Interviewer: The target is a bacterial nuclear transport factor 2 family protein, with this sequence: MTKVAENAAIEVMENHIDALNNLDEERLIKTLHFPHYRLAGTRLTCWHTSERYLADFRERAGDRWASSRWNKLDVQRSSNEKVHLLVEVIRLDNYDKVITSFESLWVITQQEQKWAALFRSSFAES

The starting binder is a nanobody: QVQLQESGGGLVQAGGSLRLSCTASGRTDSLKDMGWFRQAPGKEREFVATVNLILGRTDYADSVKGRFTISRDNAKNTVYLQMNSLKPEDTAVYYCAASERPRGILRGEEVYWGQGTQVTVSS

Modelled complex:
Amino acid sequence: MTKVAENAAIEVMENHIDALNNLDEERLIKTLHFPHYRLAGTRLTCWHTSERYLADFRERAGDRWASSRWNKLDVQRSSNEKVHLLVEVIRLDNYDKVITSFESLWVITQQEQKWAALFRSSFAES
Amino acid sequence: QVQLQESGGGLVQAGGSLRLSCTASGRTDSLKDMGWFRQAPGKEREFVATVNLILGRTDYADSVKGRFTISRDNAKNTVYLQMNSLKPEDTAVYYCAASERPRGILRGEEVYWGQGTQVTVSS
Repeated sequence: MTKVAENAAIEVMENHIDALNNLDEERLIKTLHFPHYRLAGTRLTCWHTSERYLADFRERAGDRWASSRWNKLDVQRSSNEKVHLLVEVIRLDNYDKVITSFESLWVITQQEQKWAALFRSSFAES
Repeated sequence: QVQLQESGGGLVQAGGSLRLSCTASGRTDSLKDMGWFRQAPGKEREFVATVNLILGRTDYADSVKGRFTISRDNAKNTVYLQMNSLKPEDTAVYYCAASERPRGILRGEEVYWGQGTQVTVSS
């Protein structure tokens, strides 16, 4: 029965990247649980609310980022309520040139009938 | 529907400055990108500058980098184009553009256009 969970987790990731690329803030936060956690290096960030998450999201002004895509989106482990995804993200500028790529582990969980991302461990520098 | 109104065009000597304004009205809450194009006689319309209305990031055509600055006032639904060190080759009709897509200006996606404002730079 983990195929249902795995498909739900993949859908969360696809909705997330689409919302991100369209700067659709309402759809973006619907793909996340709150609190949401990101580990980058040894630095853990916790966004307790969607409002705080969006404030940080808007601070991307000044970097060259324009879009992202998943280059790899692999289920590593799953249960009926939790899926670990190993992902590779490619960040692109306005001209579709690669800025950077990095790996990340995403933890997608079902909580209160909602599949969303709870946690990610990223190898991005920031 | 979104409507765009440009202002600030005119005649200026080479080396001079002008500031263009574009105010959006109608259903402006869905706009994600605004910018400027220009068209000289006998030439194709070309990109000048864009500003992302969510993130504030700007982009410029190479021909205007360092001379032109785009800025926004979201409270007034207005973008500005400050044009400094103007050259005769900057002579064109300048069009305001807006899109409901984040990169819609550069990609030509769901673009609304203004009527244009003439900028003439004399020698």

Which part of the target matters here?

Designer: The site takes in helix residues N21, N22, E25, F57 and R58, strand residues A66 and S67, and loop residues L23, R60, A61, D63, W65 and D93 through D96. Numbering is sequential along each chain and follows no antibody scheme. All structures and binding effects here are computed, not measured.

Interviewer: What does K32G do in the binder's CDR1?

Designer: It is disfavored by the calculation. Glycine removes a long, positive side chain and frees the backbone. Neither the starting design nor this variant has a reliable placement on the target, so contacts cannot explain the result. The starting design remains the baseline.

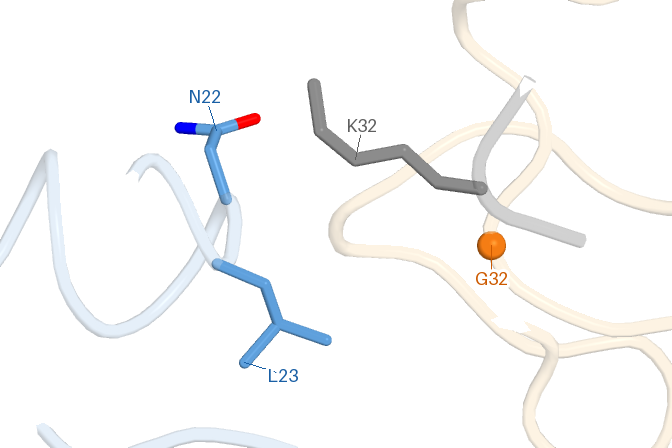
K32G is shown near target N22 and L23, with the old side chain in gray, the new residue in orange and target residues in blue. Here and below, any dashes link polar atoms that lie close in one sampled model; the description keeps to bonds found in a majority of the models.

Interviewer: And L55F/R57V, in CDR2?

Designer: That variant is predicted to bind more weakly. It adds an aromatic ring and trades a charge for a small branched side chain. The loop becomes more hydrophobic, but still finds no dependable position on the target.

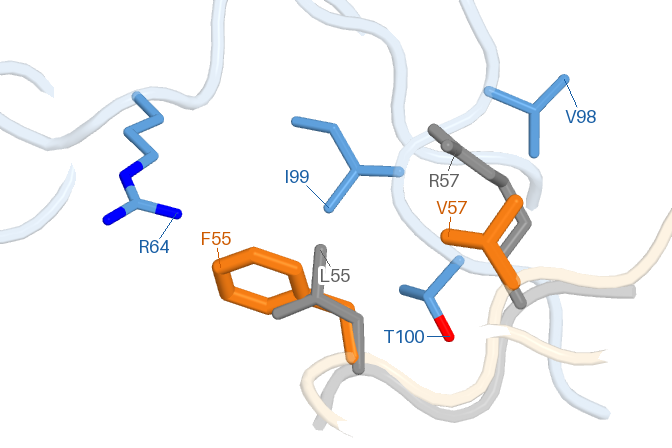
L55F/R57V appears with target R64, V98, I99 and T100, the old binder overlaid on the new pose.

Interviewer: How does I54P/R101E fare?

Designer: The pair is expected to reduce affinity. Proline restricts the CDR2 backbone, while glutamate reverses a charge in CDR3. The pose is uncertain before and after, and neither mutation can be singled out.

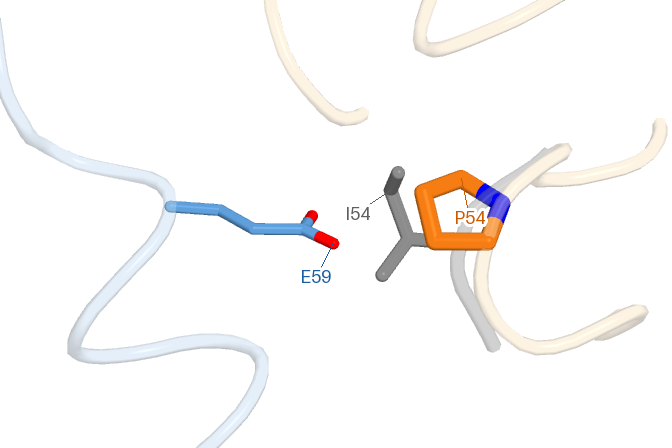
I54P is drawn with target E59, the old binder overlaid on the new pose.

Interviewer: What about K32S/L55I/D59E?

Designer: Together they are predicted to diminish binding. CDR1 loses a positive charge, and CDR2 gets a differently branched hydrophobic residue and a longer acid. No trustworthy interface emerges to show why.

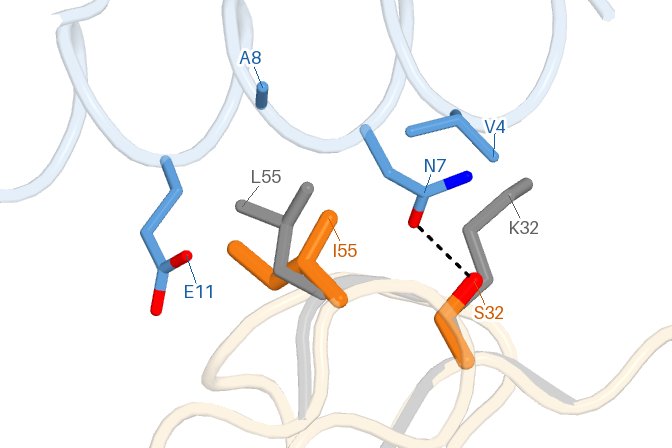
L55I and K32S appear with target V4, N7, A8 and E11, the old binder overlaid on the new pose.

Interviewer: And R101Y alone?

Designer: Predicted binding is essentially unchanged. Exchanging a positive side chain for an aromatic one in CDR3 leaves the placement unresolved, and the starting design is still the baseline.

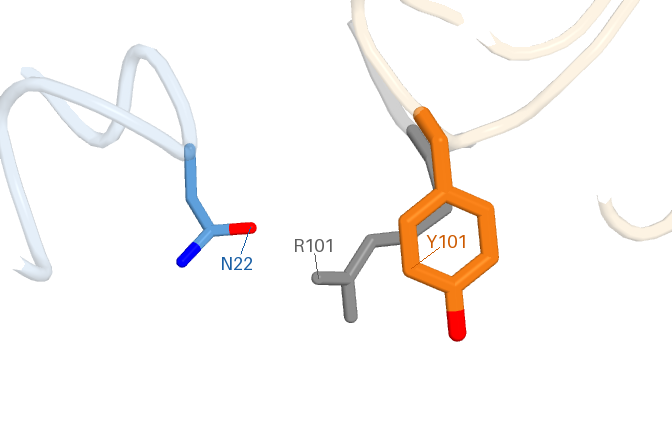
R101Y is shown beside target N22.

Interviewer: What happens with L55Q/D59M?

Designer: This variant is predicted to bind far more tightly and becomes the baseline. Where there was no reliable pose, CDR2 now has defined contacts. Binder Q55 lies against target F57 and hydrogen bonds to its backbone, while binder M59 rests on target N94 and Y95.

Glutamine has an amide for hydrogen bonding, which leucine lacks, as do the phenylalanine and isoleucine in earlier variants. Methionine offers a flexible, uncharged surface that probably suits a tyrosine ring better than an acid does. Both explanations are plausible, but the mutations arrive together, so the credit cannot be divided.

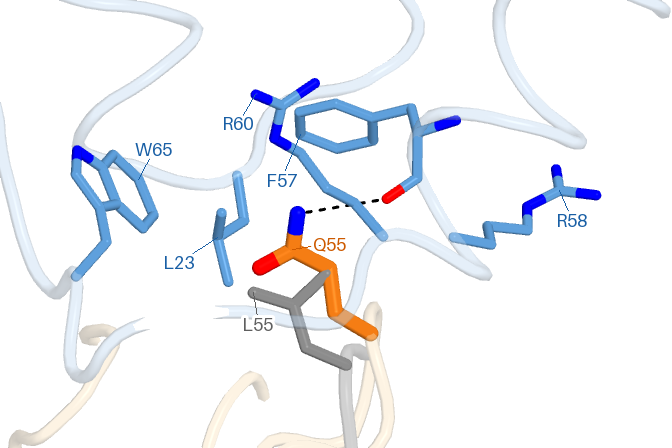
L55Q is shown among target L23, F57, R58, R60 and W65.

Interviewer: On that baseline, what does R57K/R101N/P102S do?

Designer: It is strongly disfavored by the calculation. In the baseline, binder R57 hydrogen bonds to the backbone of target R60 and D63 and leans on W65, although it sits near the like charge of R60. In CDR3, R101 hydrogen bonds to target N22, and P102 fits against target N22 and L23.

The variant has no dependable pose. Serine may lose both the nonpolar contact and the backbone rigidity of proline, but three contacting residues change at once, so the cause stays open.

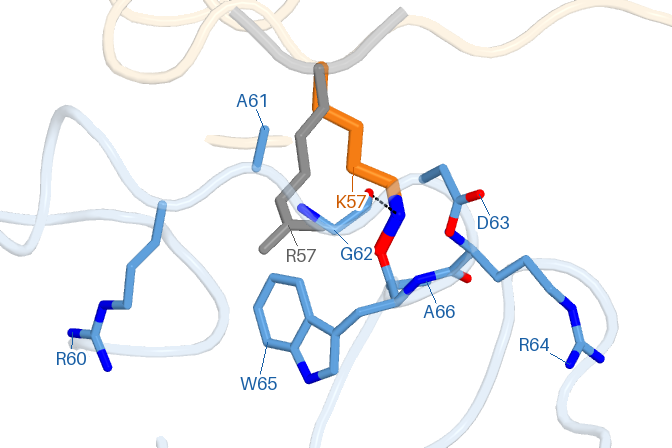
R57K is drawn beside the target stretch from R60 to A66.

Interviewer: How about I54F/R101T/L106I?

Designer: Those mutations are expected to reduce affinity greatly. Binder I54 nestles against target L23, E25 and F57, binder R101 has its hydrogen bond to target N22, and binder L106 makes no consistent contact. Afterward the placement becomes uncertain. A phenyl ring may be too bulky for the space isoleucine fills, though the other changes could contribute.

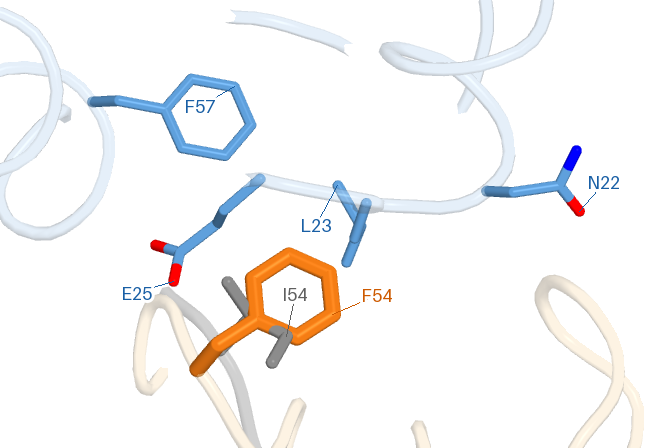
I54F appears with target N22, L23, E25 and F57, the variant overlaid on the earlier pose.

Interviewer: What does L106M do by itself?

Designer: It is predicted to diminish binding, so leucine stays. Neither side chain at this CDR3 position touches the target consistently. Elsewhere, binder R57 is no longer close to the positive charge of target R60, which ought to help if anything. The contacts don't explain this result.

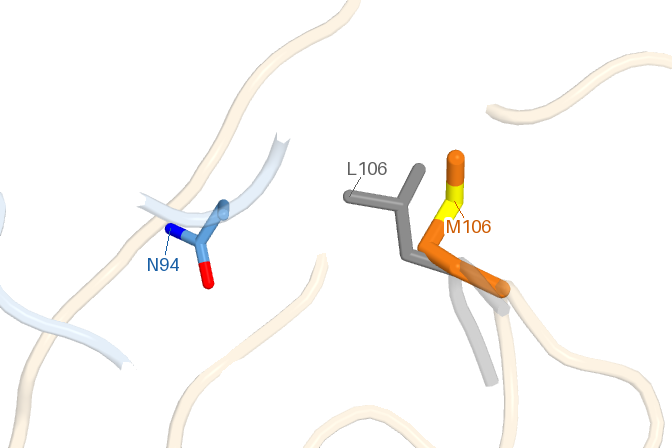
L106M is shown with target N94.

Interviewer: And three arginine-to-lysine swaps, R57K/R101K/R107K?

Designer: The set is favored by the calculation, and all three enter the baseline. Binder K57 gives up arginine's hydrogen bonds to the backbone of target R60 and D63. Instead it lies along target R60, A61 and D63, forms a salt bridge with D63 and hydrogen bonds to the backbone of W65. The close approach to R60's positive charge is gone. Binder K101 only grazes target N22, losing the hydrogen bond, and position 107 has no stable contact either way.

My inference is that lysine's compact charged tip pairs with the aspartate while avoiding the target's arginine. No variant isolates R57K, however, and it also appears in the disfavored R57K/R101N/P102S, so it cannot guarantee a gain.

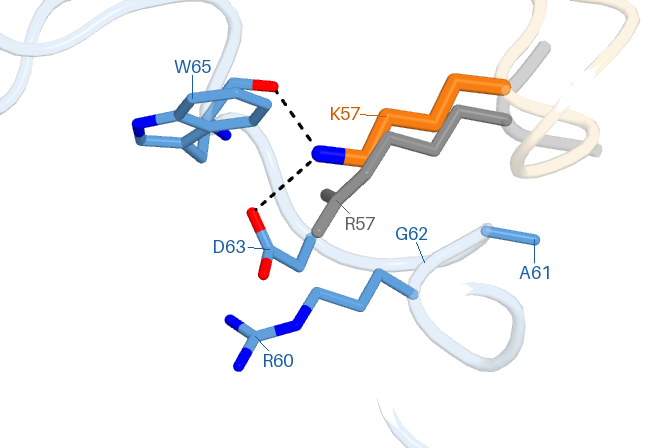
R57K is shown with target R60, A61, G62, D63 and W65.

Interviewer: What is the effect of P102F?

Designer: The variant is predicted to bind far more weakly. Proline sits against target N22 and L23, whereas with phenylalanine the binder has no reliable placement. This single mutation points directly at position 102. The larger ring may not fit, or CDR3 may need proline to hold its shape.

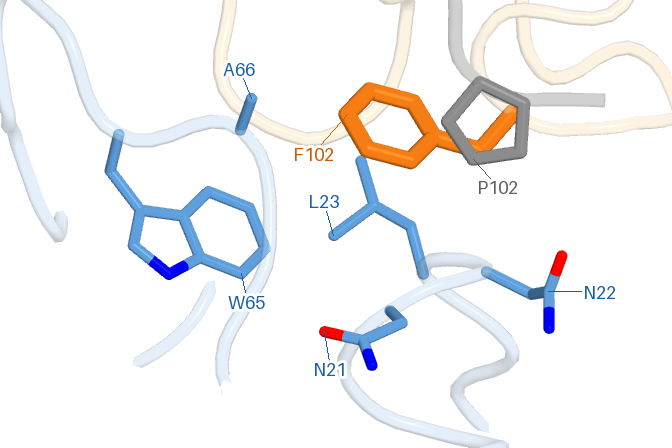
P102F is drawn with target N21, N22, L23, W65 and A66.

Interviewer: What about Q55Y/K101R/R103E?

Designer: That combination is predicted to diminish binding sharply. In the baseline, binder Q55 hydrogen bonds to the backbone of target F57 and rests against R60, while binder K101 just brushes target N22. Binder R103 lies against target A66 and N94, hydrogen bonds to the N94 backbone and forms a salt bridge with D96.

No convincing pose survives. Glutamate at 103 would face an aspartate and probably repel it, and tyrosine at 55 may not reproduce glutamine's hydrogen bond. Arginine at 101 seems the least likely culprit, since the previous baseline carries it.

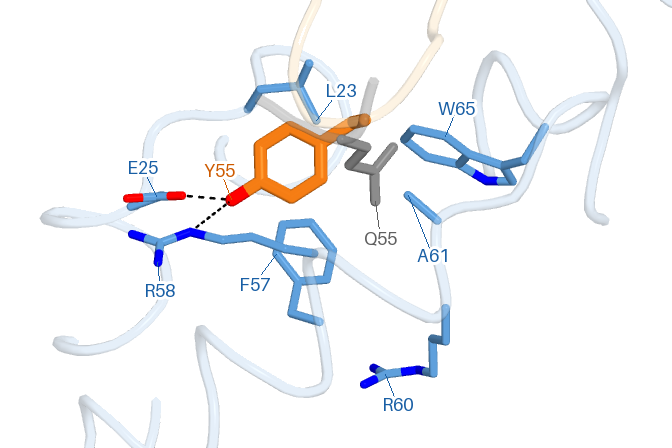
Q55Y appears among target L23, E25, F57, R58, R60, A61 and W65.

Interviewer: And Q55S on its own?

Designer: It is expected to reduce affinity by a large margin. Glutamine reaches the backbone of target F57 and contacts R60, but with serine the whole placement is in doubt. Serine can also hydrogen bond, so polarity alone seems insufficient. The position probably needs glutamine's reach as well.

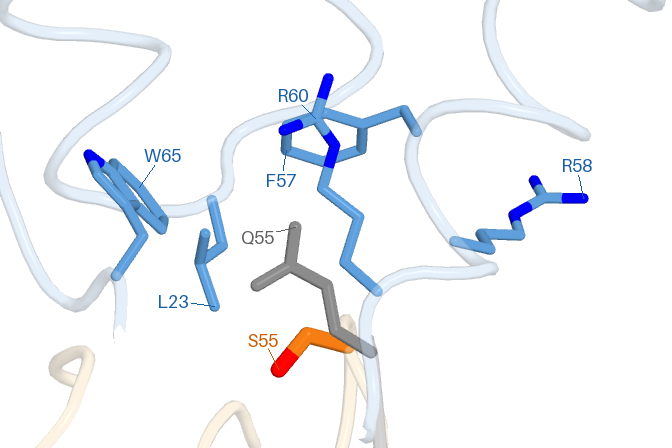
Q55S is shown with target L23, F57, R58, R60 and W65, the variant overlaid on the earlier pose.

Interviewer: How does P102L compare with the baseline?

Designer: It is heavily disfavored by the calculation. Proline's fit against target N22 and L23 again gives way to an uncertain pose. Leucine is hydrophobic and smaller than phenylalanine, yet it does not substitute either. That suggests proline's compact ring or backbone constraint matters more than hydrophobicity.

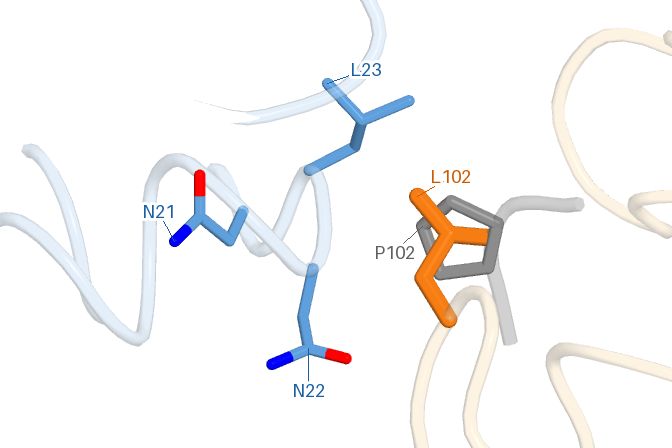
P102L is drawn beside target N21, N22 and L23.

Interviewer: What happens with I54F/G56R/P102R?

Designer: This one is predicted to bind much more weakly. Binder I54 and P102 both touch target L23 in the baseline, and binder G56 makes only glancing contact with target A61. With all three enlarged, no dependable pose remains. Crowding is a reasonable guess, and arginine at 56 may also bring positive charge near target R60, but the effects cannot be separated.

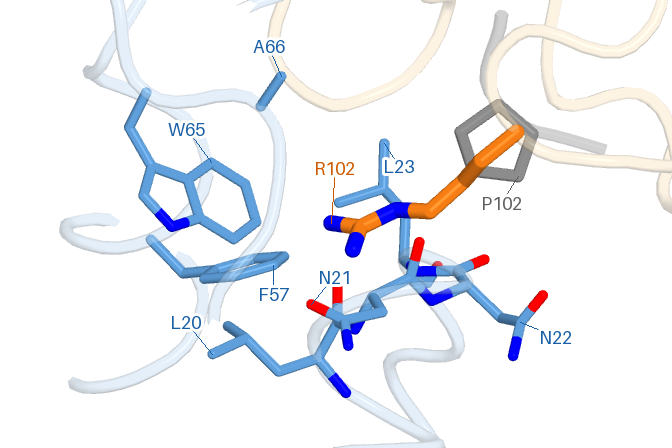
P102R appears with target L20 through L23, F57, W65 and A66, the variant overlaid on the earlier pose.

Interviewer: And V111L, in CDR3?

Designer: It is expected to enhance affinity, and it joins the baseline. Neither valine nor leucine makes a persistent contact with the target, so the interface offers no direct explanation. Leucine might support the conformation of CDR3, but that is speculation.

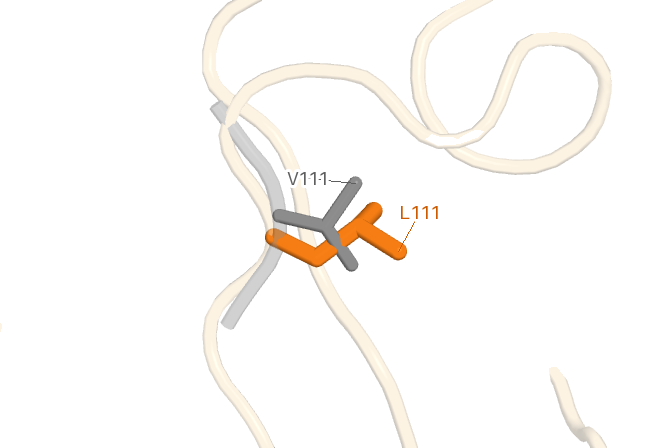
V111L is shown with no target residue close enough to draw.

Interviewer: Which design comes out best overall?

Designer: The one carrying L55Q/R57K/D59M/R101K/R107K/V111L. It is predicted to bind far more tightly than the starting design, with moderate confidence in the modelled interface. Its sequence is: QVQLQESGGGLVQAGGSLRLSCTASGRTDSLKDMGWFRQAPGKEREFVATVNLIQGKTMYADSVKGRFTISRDNAKNTVYLQMNSLKPEDTAVYYCAASEKPRGILKGEELYWGQGTQVTVSS

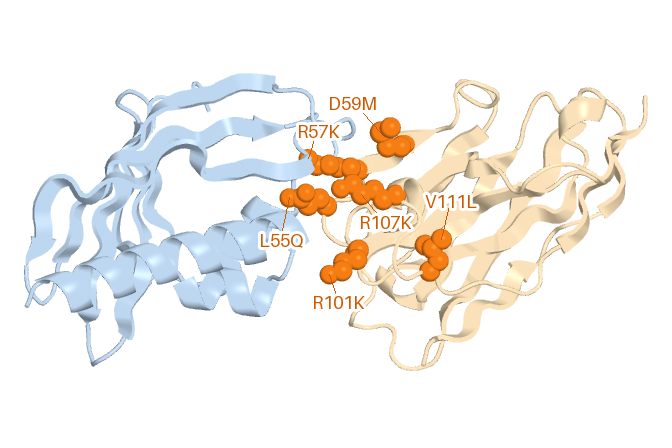
The whole final complex shows the target in pale blue, the binder in pale orange and the side chains that differ from the start as orange spheres.

Interviewer: So what does this target want from a binder?

Designer: The predictions favor a CDR2 that combines close packing with precisely placed polar groups. Binder I54 supplies a branched hydrophobic side chain for target L23, E25 and F57. Q55 supplies an amide long enough to reach the backbone of target F57, and in the final model its own backbone hydrogen bonds to that of target A61. Lysine at 57 pairs with target D63, and methionine at 59 covers target N94 and Y95. The evidence for positions 54, 57 and 59 comes only from combined mutations.

In CDR3, the predictions favor proline at 102 against target N22 and L23, and probably a positive side chain at 103 for target D96. Binder K32 in CDR1 adds contact with target L23. Leucines at 106 and 111 are preferred over the methionine and valine compared with them, even without steady contacts.

The calculations argue most directly against shortening Q55 to serine or replacing P102 with a larger hydrophobic residue. Less directly, they discourage extra bulk at 54 and 56, and an acid at 103.